Redesigning a nanobody against a DUF2087 domain-containing protein

The target is a DUF2087 domain-containing protein from Oscillospiraceae: MTAPELSAQEKERILRGAVSSLSPLRLKVLPSKTAKKLVVLEAVAELFYPGETYTQAEVNARLEEIYPDPVTLRRDLVDFHFLCRTSDGARYWRPEPMQK

The starting nanobody, numbered sequentially rather than by an antibody scheme, is: QVQLQESGGGLVQAGGSLRLSCAASAADLLISPMGWYRQAPGKERAAAAAAFLFGNTYAADSVKGRFTISRDNAKNTVYLQMNSLKPEDTAVYYCAARLLFDSGLAYWGQGTQVTVSS

Co-folded model of the target and the binder:
């Protein structure tokens, strides 16, 4: 069960509350409530480019720059479908929602 | 809504440089990514370079090392420094942007012609 769809302005407010910095991106908290967590994960997914694949180490390295626990962040990105991976964890990529 | 104002195109000899700029007007919405697509005569529009709100950037392989994109978040403006230009870079360059939280819809500038003569 997902939360009702939030407006872009509501999502922006949530993100600003979760970060210490937008540029460069730095998370001060990963929200525990699912609705807020999804907003933060949506933003974090921008660190990964459509059409590229990454090893687990490459994913961790990018996430480590923004949050001290990259493993938790990586698992959440996969669990909530912002990243896909092979069953053996060898390759990660963004699911294709956006070509436009 | 988002409106994009492009500038900086023109005619230049091969080996020369141009700088494109694109400013976005958006009422209190986060814009990411912002960047440039280009369309050469008879070809499909293709991504050239993009700058993200968070500081990361993308450049297509065909322009890496020659084109540098930068972003001023306070002005919602991106700059594309194009060096070592080649006739193959001749194209209409379109600024493009997405809202961070509504990335399904792209906003496009009017396009600016870049012509590189041999």

Every structure and binding effect described here comes from computed models of the complex, and none has been measured.

1. What happens when the binder's CDR3 takes F to E at position 101? Predicted affinity falls sharply. The original ring rests against the target's A8, K11, E12, L15, V39, E42 and A43, while the variant has no reliably modelled pose. Glutamate probably suits this helical patch poorly because it brings a negative charge among nonpolar side chains and other glutamates. The starting design remains the parent, the sequence on which the next variant is built.

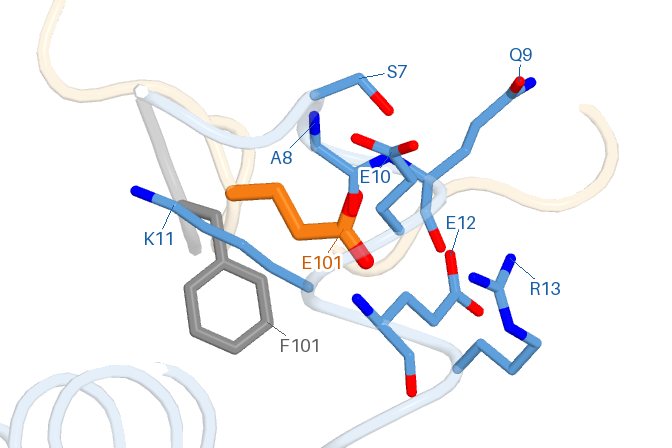
F to E at position 101, overlaid on the parent's pose near target A8, K11 and E12, with the old side chain gray, the new one orange and target residues blue. Here and below, any dashes link polar atoms that lie close in one sampled model; the description keeps to bonds found in a majority of the models.

2. How does the binder fare with S to R at position 32, F to Y at position 54 and T to I at position 57? The modelled interaction gets much weaker. In the parent, S32 hydrogen-bonds to target E46, F54 lies against target L22, L25, A43 and E46, and the T57 backbone bonds to target Y49. The variant cannot be placed with confidence, so crowding by arginine or an unwelcome tyrosine hydroxyl are only possible causes.

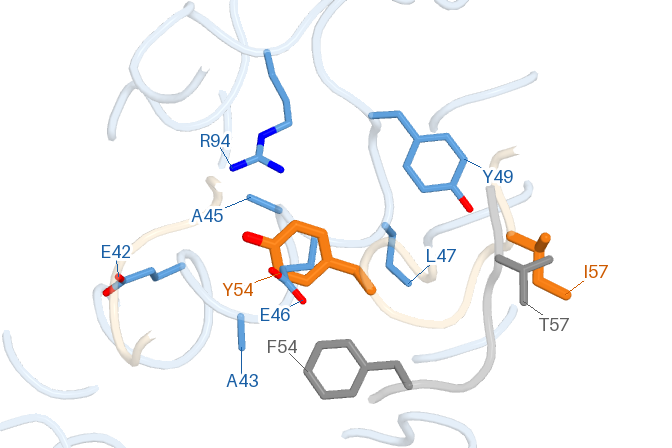
F to Y at position 54 and T to I at position 57, overlaid on the parent's pose near target A43, E46 and Y49.

3. What does L to E at position 29 do in CDR1? The predicted effect is positive, and this variant becomes the parent. The leucine only grazes target A8, Q9 and E12, and the glutamate makes no lasting contact, while binder F101 loses its packing against target E12 and A43. These contacts do not explain the gain.

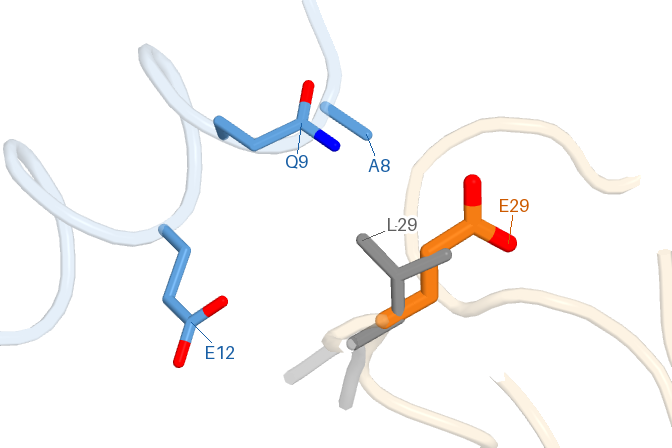
L to E at position 29, with target A8, Q9 and E12.

4. What comes of F to I at position 54, Y to R at position 58 and F to I at position 101? This variant is expected to be a weaker binder. Its I54 gives up target L15 and L22 but reaches L47 and forms a backbone hydrogen bond with L25. Binder R58 stays on target Y49 and adds a salt bridge to E52, though binder T57 loses its bond to Y49. The new I101 keeps target K11 and E42 but lets go of L15 and V39. Lost nonpolar packing may outweigh the added polar contacts.

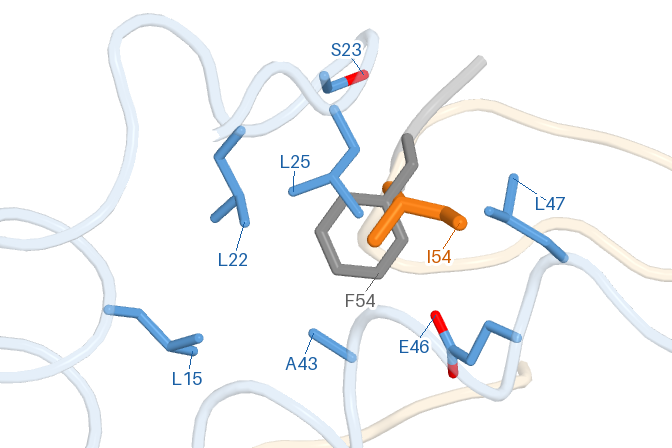
F to I at position 54, with target L15, L22, L25 and L47.

5. What about L to I at position 30, F to W at position 54 and F to G at position 101? Predicted affinity drops steeply, and no dependable pose emerges. The parent's L30 leans on target E12, and its F54 and F101 both touch target L15. Glycine removes a ring altogether while tryptophan demands extra room, and either could be responsible.

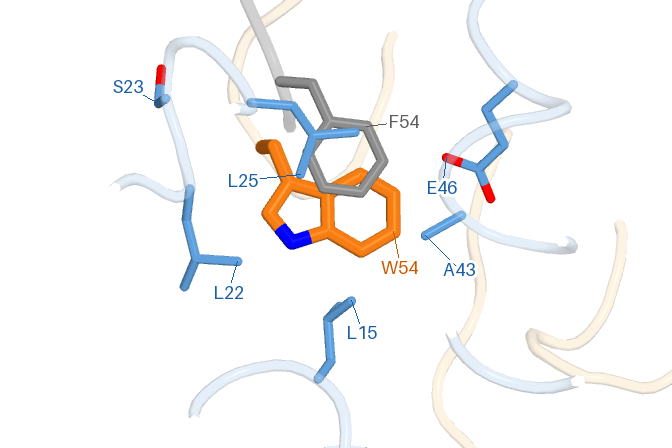
F to W at position 54, with target L15, L22, L25 and A43.

6. Does S to T at position 32 make a difference? The modelled interaction gets weaker. Serine hydrogen-bonds to target E46, whereas threonine only brushes it. Binder F54 also loses target L15, although binder L100 picks up target A43. Threonine still has a hydroxyl, so its extra methyl group may keep that hydroxyl from lining up with the carboxylate.

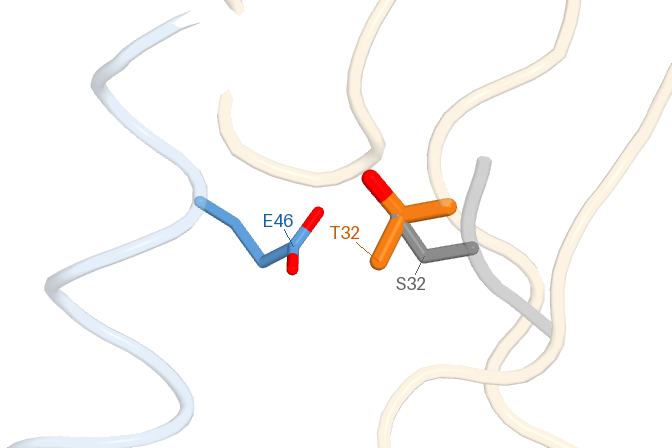
S to T at position 32, with target E46.

7. What follows from N to S at position 56, T to I at position 57 and F to Y at position 101? Predicted affinity rises, and all three substitutions pass into the new parent. Binder N56 hydrogen-bonds to the target's E46 backbone and Y49; the shorter S56 bonds to the target's E46 and F48 backbones and to R94, and nestles against F48 and Y49. Binder I57 trades a backbone bond to target Y49 for packing against it. Binder Y101 covers target A8 and E12 in addition to K11, L15, V39 and E42, and hydrogen-bonds to the V39 backbone.

Elsewhere, binder L30 and Y37 gain hydrogen bonds to target E12 and Q99 respectively, while some packing on target Y49 and E46 is lost. Well-placed hydroxyls plausibly help, but no one substitution can take the credit.

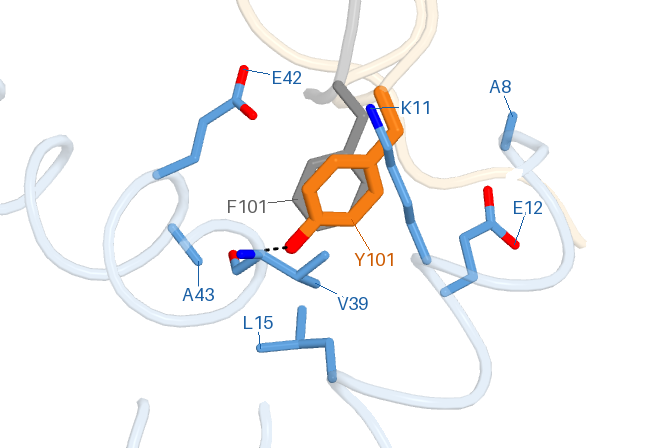
F to Y at position 101, with target A8, K11, E12, L15, V39 and E42.

8. How does Y to L at position 101 compare? The predicted effect is negative. Leucine still meets target K11, V39 and E42 and adds a backbone hydrogen bond to K11, but it loses A8, E12, L15 and the bond to V39. Binder L99 takes up contact with target A8. The patch appears to prefer a broad ring over a smaller branched side chain, and Y101 stays.

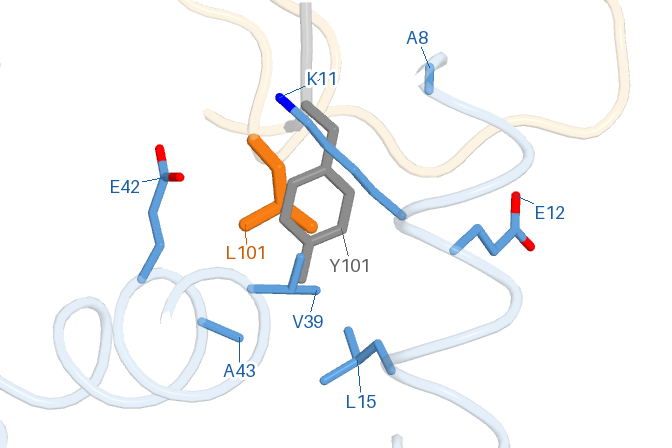
Y to L at position 101, with target K11, L15, V39 and E42.

9. What is the result of S to L at position 32, I to Q at position 57 and Y to D at position 58? The variant is expected to be a far weaker binder, and its placement is uncertain. Leucine cannot reproduce the serine's side-chain bond to target E46. The other substitutions put polar groups where the parent's I57 meets target Y49 and its Y58 meets target P50 and M98. Any of these mismatches could contribute.

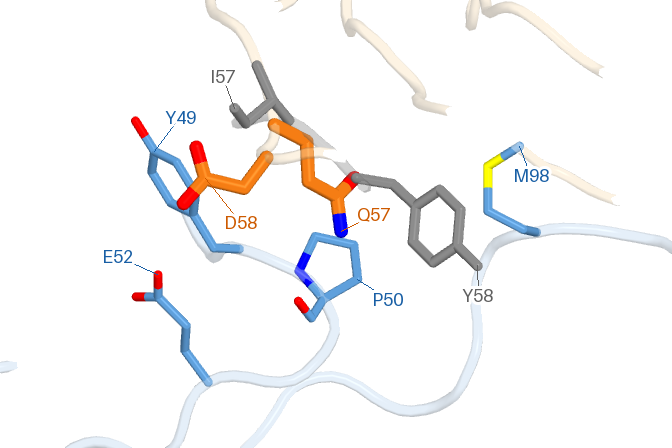
Y to D at position 58 and I to Q at position 57, overlaid on the parent's pose near target Y49, P50 and M98.

10. Where do F to Y at position 54, S to N at position 56 and Y to F at position 101 lead? Predicted affinity falls a long way, with no trustworthy pose. The return to N56 and F101 removes the serine that bonds to target F48 and R94, and the tyrosine that bonds to target V39. Binder Y54 also brings a hydroxyl toward the target's leucines. Since N56 and F101 are tolerated in earlier parents, Y54 is a reasonable suspect, though it is not tested alone.

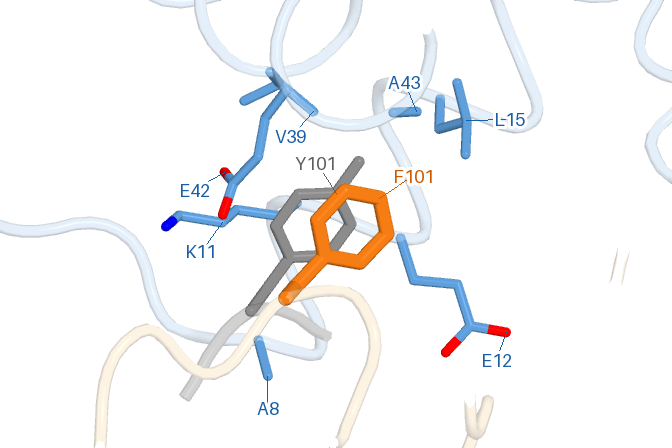
Y to F at position 101, with target K11, L15, V39 and E42.

11. How about F to T at position 54, S to G at position 56 and Y to F at position 58? The predicted effect is strongly negative, and the model finds no convincing arrangement. The binder gives up the ring that lies against target L15, L22 and L25, the serine hydroxyl beside target F48 and R94, and the tyrosine hydroxyl at position 58. Losing packing and hydrogen bonds together probably leaves CDR2 poorly anchored.

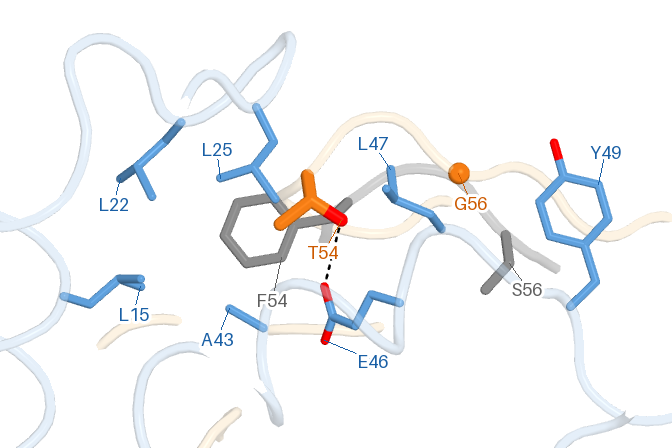
F to T at position 54 and S to G at position 56, with target L22, L25, E46 and Y49.

12. What does L to K at position 53 do? The modelled interaction becomes much weaker, so the parent is unchanged. Both residues hydrogen-bond to target E46 through their backbone. Farther away, binder Y37 loses its bond to target Q99 and binder F52 loses contact with target M98. The local contacts do not account for so large a drop.

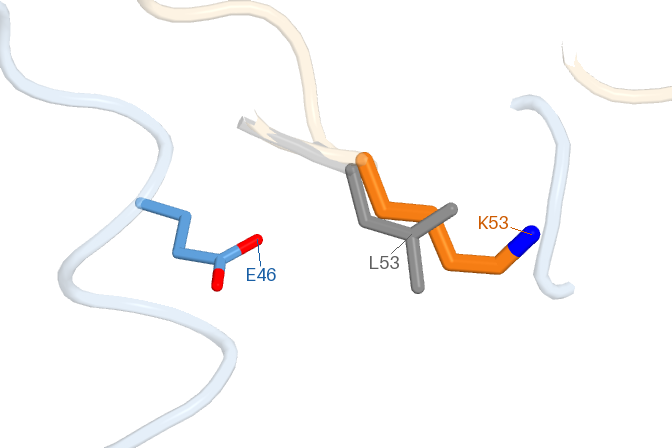
L to K at position 53, with target E46.

13. What happens with I to V at position 57, Y to I at position 58 and L to I at position 100? Predicted affinity falls heavily, and the pose is unresolved. The parent's I57 rests on target Y49 and its Y58 on target P50 and M98, while its L100 only skims target L15, E42 and E46. All the replacements are hydrophobic, which suggests that size and shape matter too.

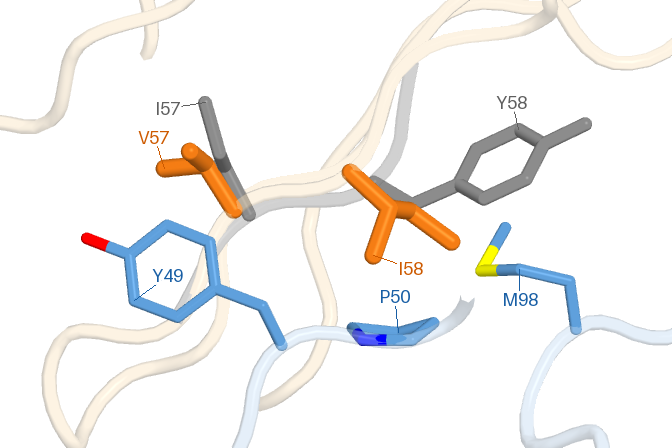
Y to I at position 58 and I to V at position 57, overlaid on the parent's pose near target Y49, P50 and M98.

14. What is the effect of F to T at position 54 by itself? A much weaker binder is expected, with no reliable pose. Phenylalanine sits among target L15, L22, L25, A43 and E46, and its backbone bonds to E46. Small, polar threonine probably leaves much of this largely nonpolar pocket unfilled. Here the loss can be assigned to a single position.

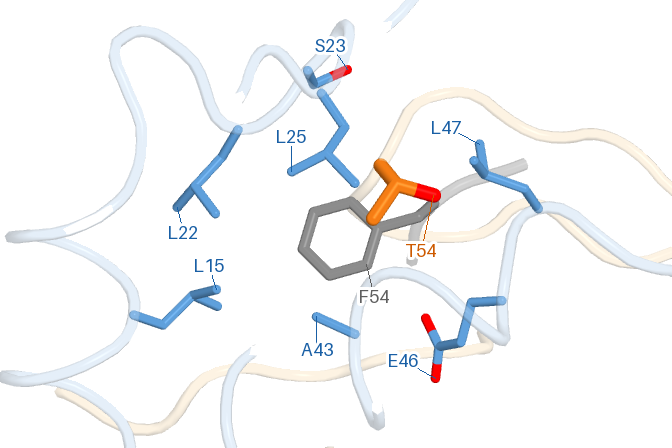
F to T at position 54, with target L15, L22, L25, A43 and E46.

15. How do L to N at position 30, F to I at position 54 and L to S at position 100 play out? The modelled interaction weakens greatly, leaving no well-defined complex. The parent's L30 both packs against and backbone-bonds to target E12, its F54 occupies the leucine-lined pocket, and its L100 makes only glancing contact. Reduced hydrophobic surface is a likely cause, though the contributions cannot be separated.

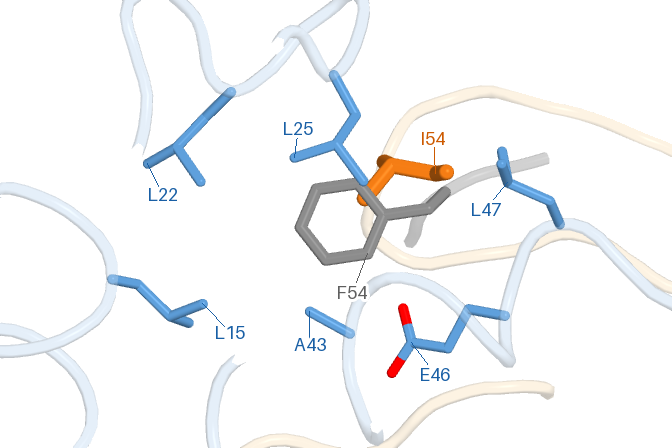
F to I at position 54, with target L15, L22, L25 and A43.

16. And F to L at position 54 alone? The predicted effect is large and negative. Leucine preserves the nonpolar character of the side chain facing target L15, L22, L25 and A43, yet the variant has no credible pose. Hydrophobicity alone therefore seems insufficient, and the pocket probably needs the reach and flat shape of the phenyl ring.

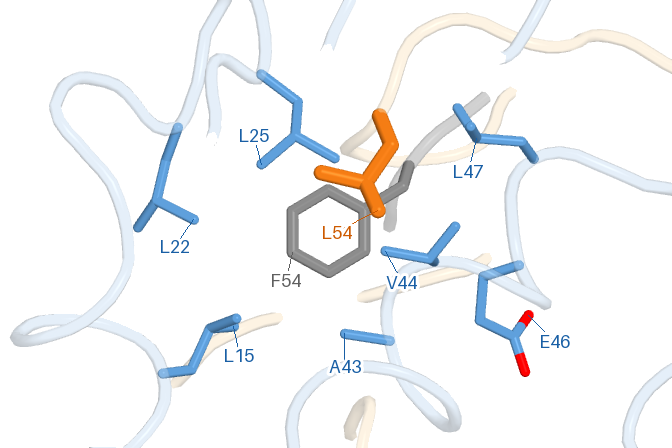
F to L at position 54, with target L15, L22, L25 and A43.

17. What comes of E to R at position 29, F to L at position 54 and S to W at position 56? Predicted affinity drops sharply. Binder R29 gains packing against target Q9 and E12 and a salt bridge with E12, but binder L54 retains only target L25 and A43. The bulky W56 lies on target Y49 and P50 without the serine's hydrogen bonds, and binder Y37 and F52 lose contacts too. The new salt bridge apparently cannot offset the disruption around CDR2.

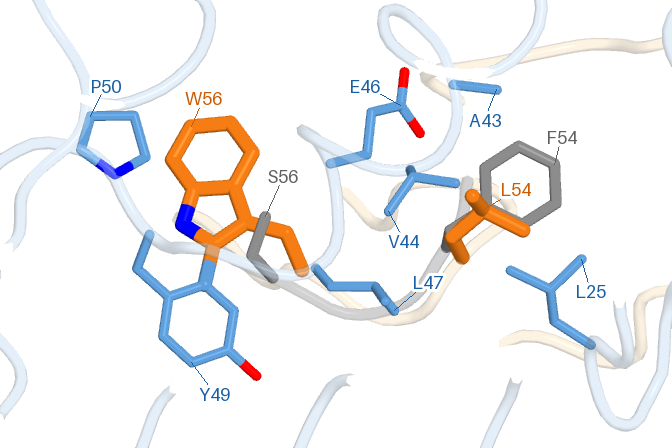
F to L at position 54 and S to W at position 56, with target L25, A43, Y49 and P50.

18. How does the binder fare with E to V at position 29, L to K at position 53 and G to S at position 104? The modelled interaction gets stronger, and all three substitutions are kept. Like the residues they replace, V29 only grazes target E12, K53 bonds through its backbone to target E46, and S104 has no persistent contact. Binder Y37 gains packing against target K100, but the contacts explain little else. Because K53 alone is strongly unfavorable in the predictions, its effect seems to depend on one or both accompanying substitutions.

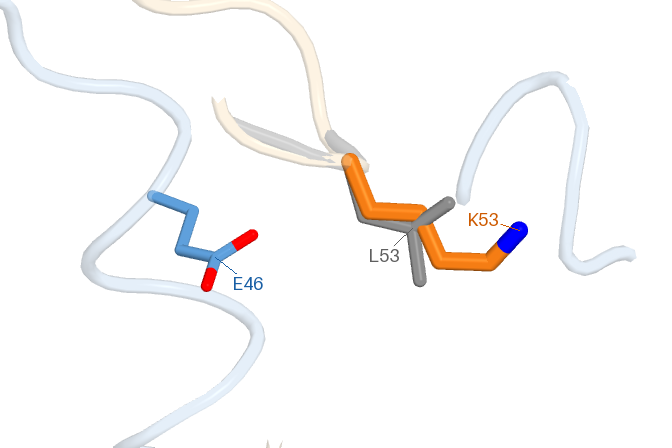
L to K at position 53, with target E46.

Variant 18 is the best design overall and is expected to be a far stronger binder than the starting nanobody. It carries L to V at position 29, L to K at position 53, N to S at position 56, T to I at position 57, F to Y at position 101 and G to S at position 104.

Its sequence is: QVQLQESGGGLVQAGGSLRLSCAASAADVLISPMGWYRQAPGKERAAAAAAFKFGSIYAADSVKGRFTISRDNAKNTVYLQMNSLKPEDTAVYYCAARLLYDSSLAYWGQGTQVTVSS

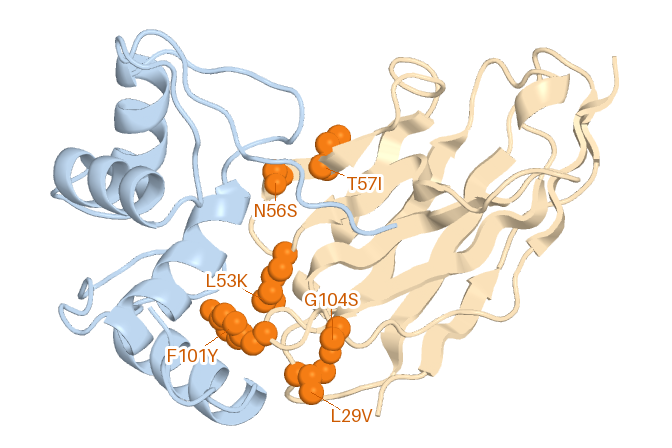
The whole final complex, with the target pale blue, the binder pale orange and side chains that differ from the start as orange spheres.

Against this target, the predictions favor a binder anchored by aromatic rings at positions 54 and 101. Position 54 calls for phenylalanine in the pocket formed by target L15, L22, L25, A43 and E46. Every variant that replaces it has lower predicted affinity, although only threonine and leucine are tested alone. At position 101, tyrosine spans the neighboring helical patch and bonds to the target's V39 backbone, and phenylalanine is also accommodated.

Around these anchors, the models favor small hydrogen-bonding side chains: binder S32 for target E46, and binder S56 for target R94 and the backbone of E46 and F48. Larger side chains supply packing, with binder L30 on target E12, I57 on target Y49, F52 and Y58 on target P50 and M98, and Y37 along the target's C-terminal tail. Much of this support comes from contacts and combined substitutions, so it is less certain.

The predictions argue against shrinking either anchor, putting a negative charge at position 101, or adding bulk at positions 32 and 56. Binder positions 29, 53 and 104 can change, but their contacts are a poor guide to the outcome, so substitutions there are best judged in the full sequence that will carry them.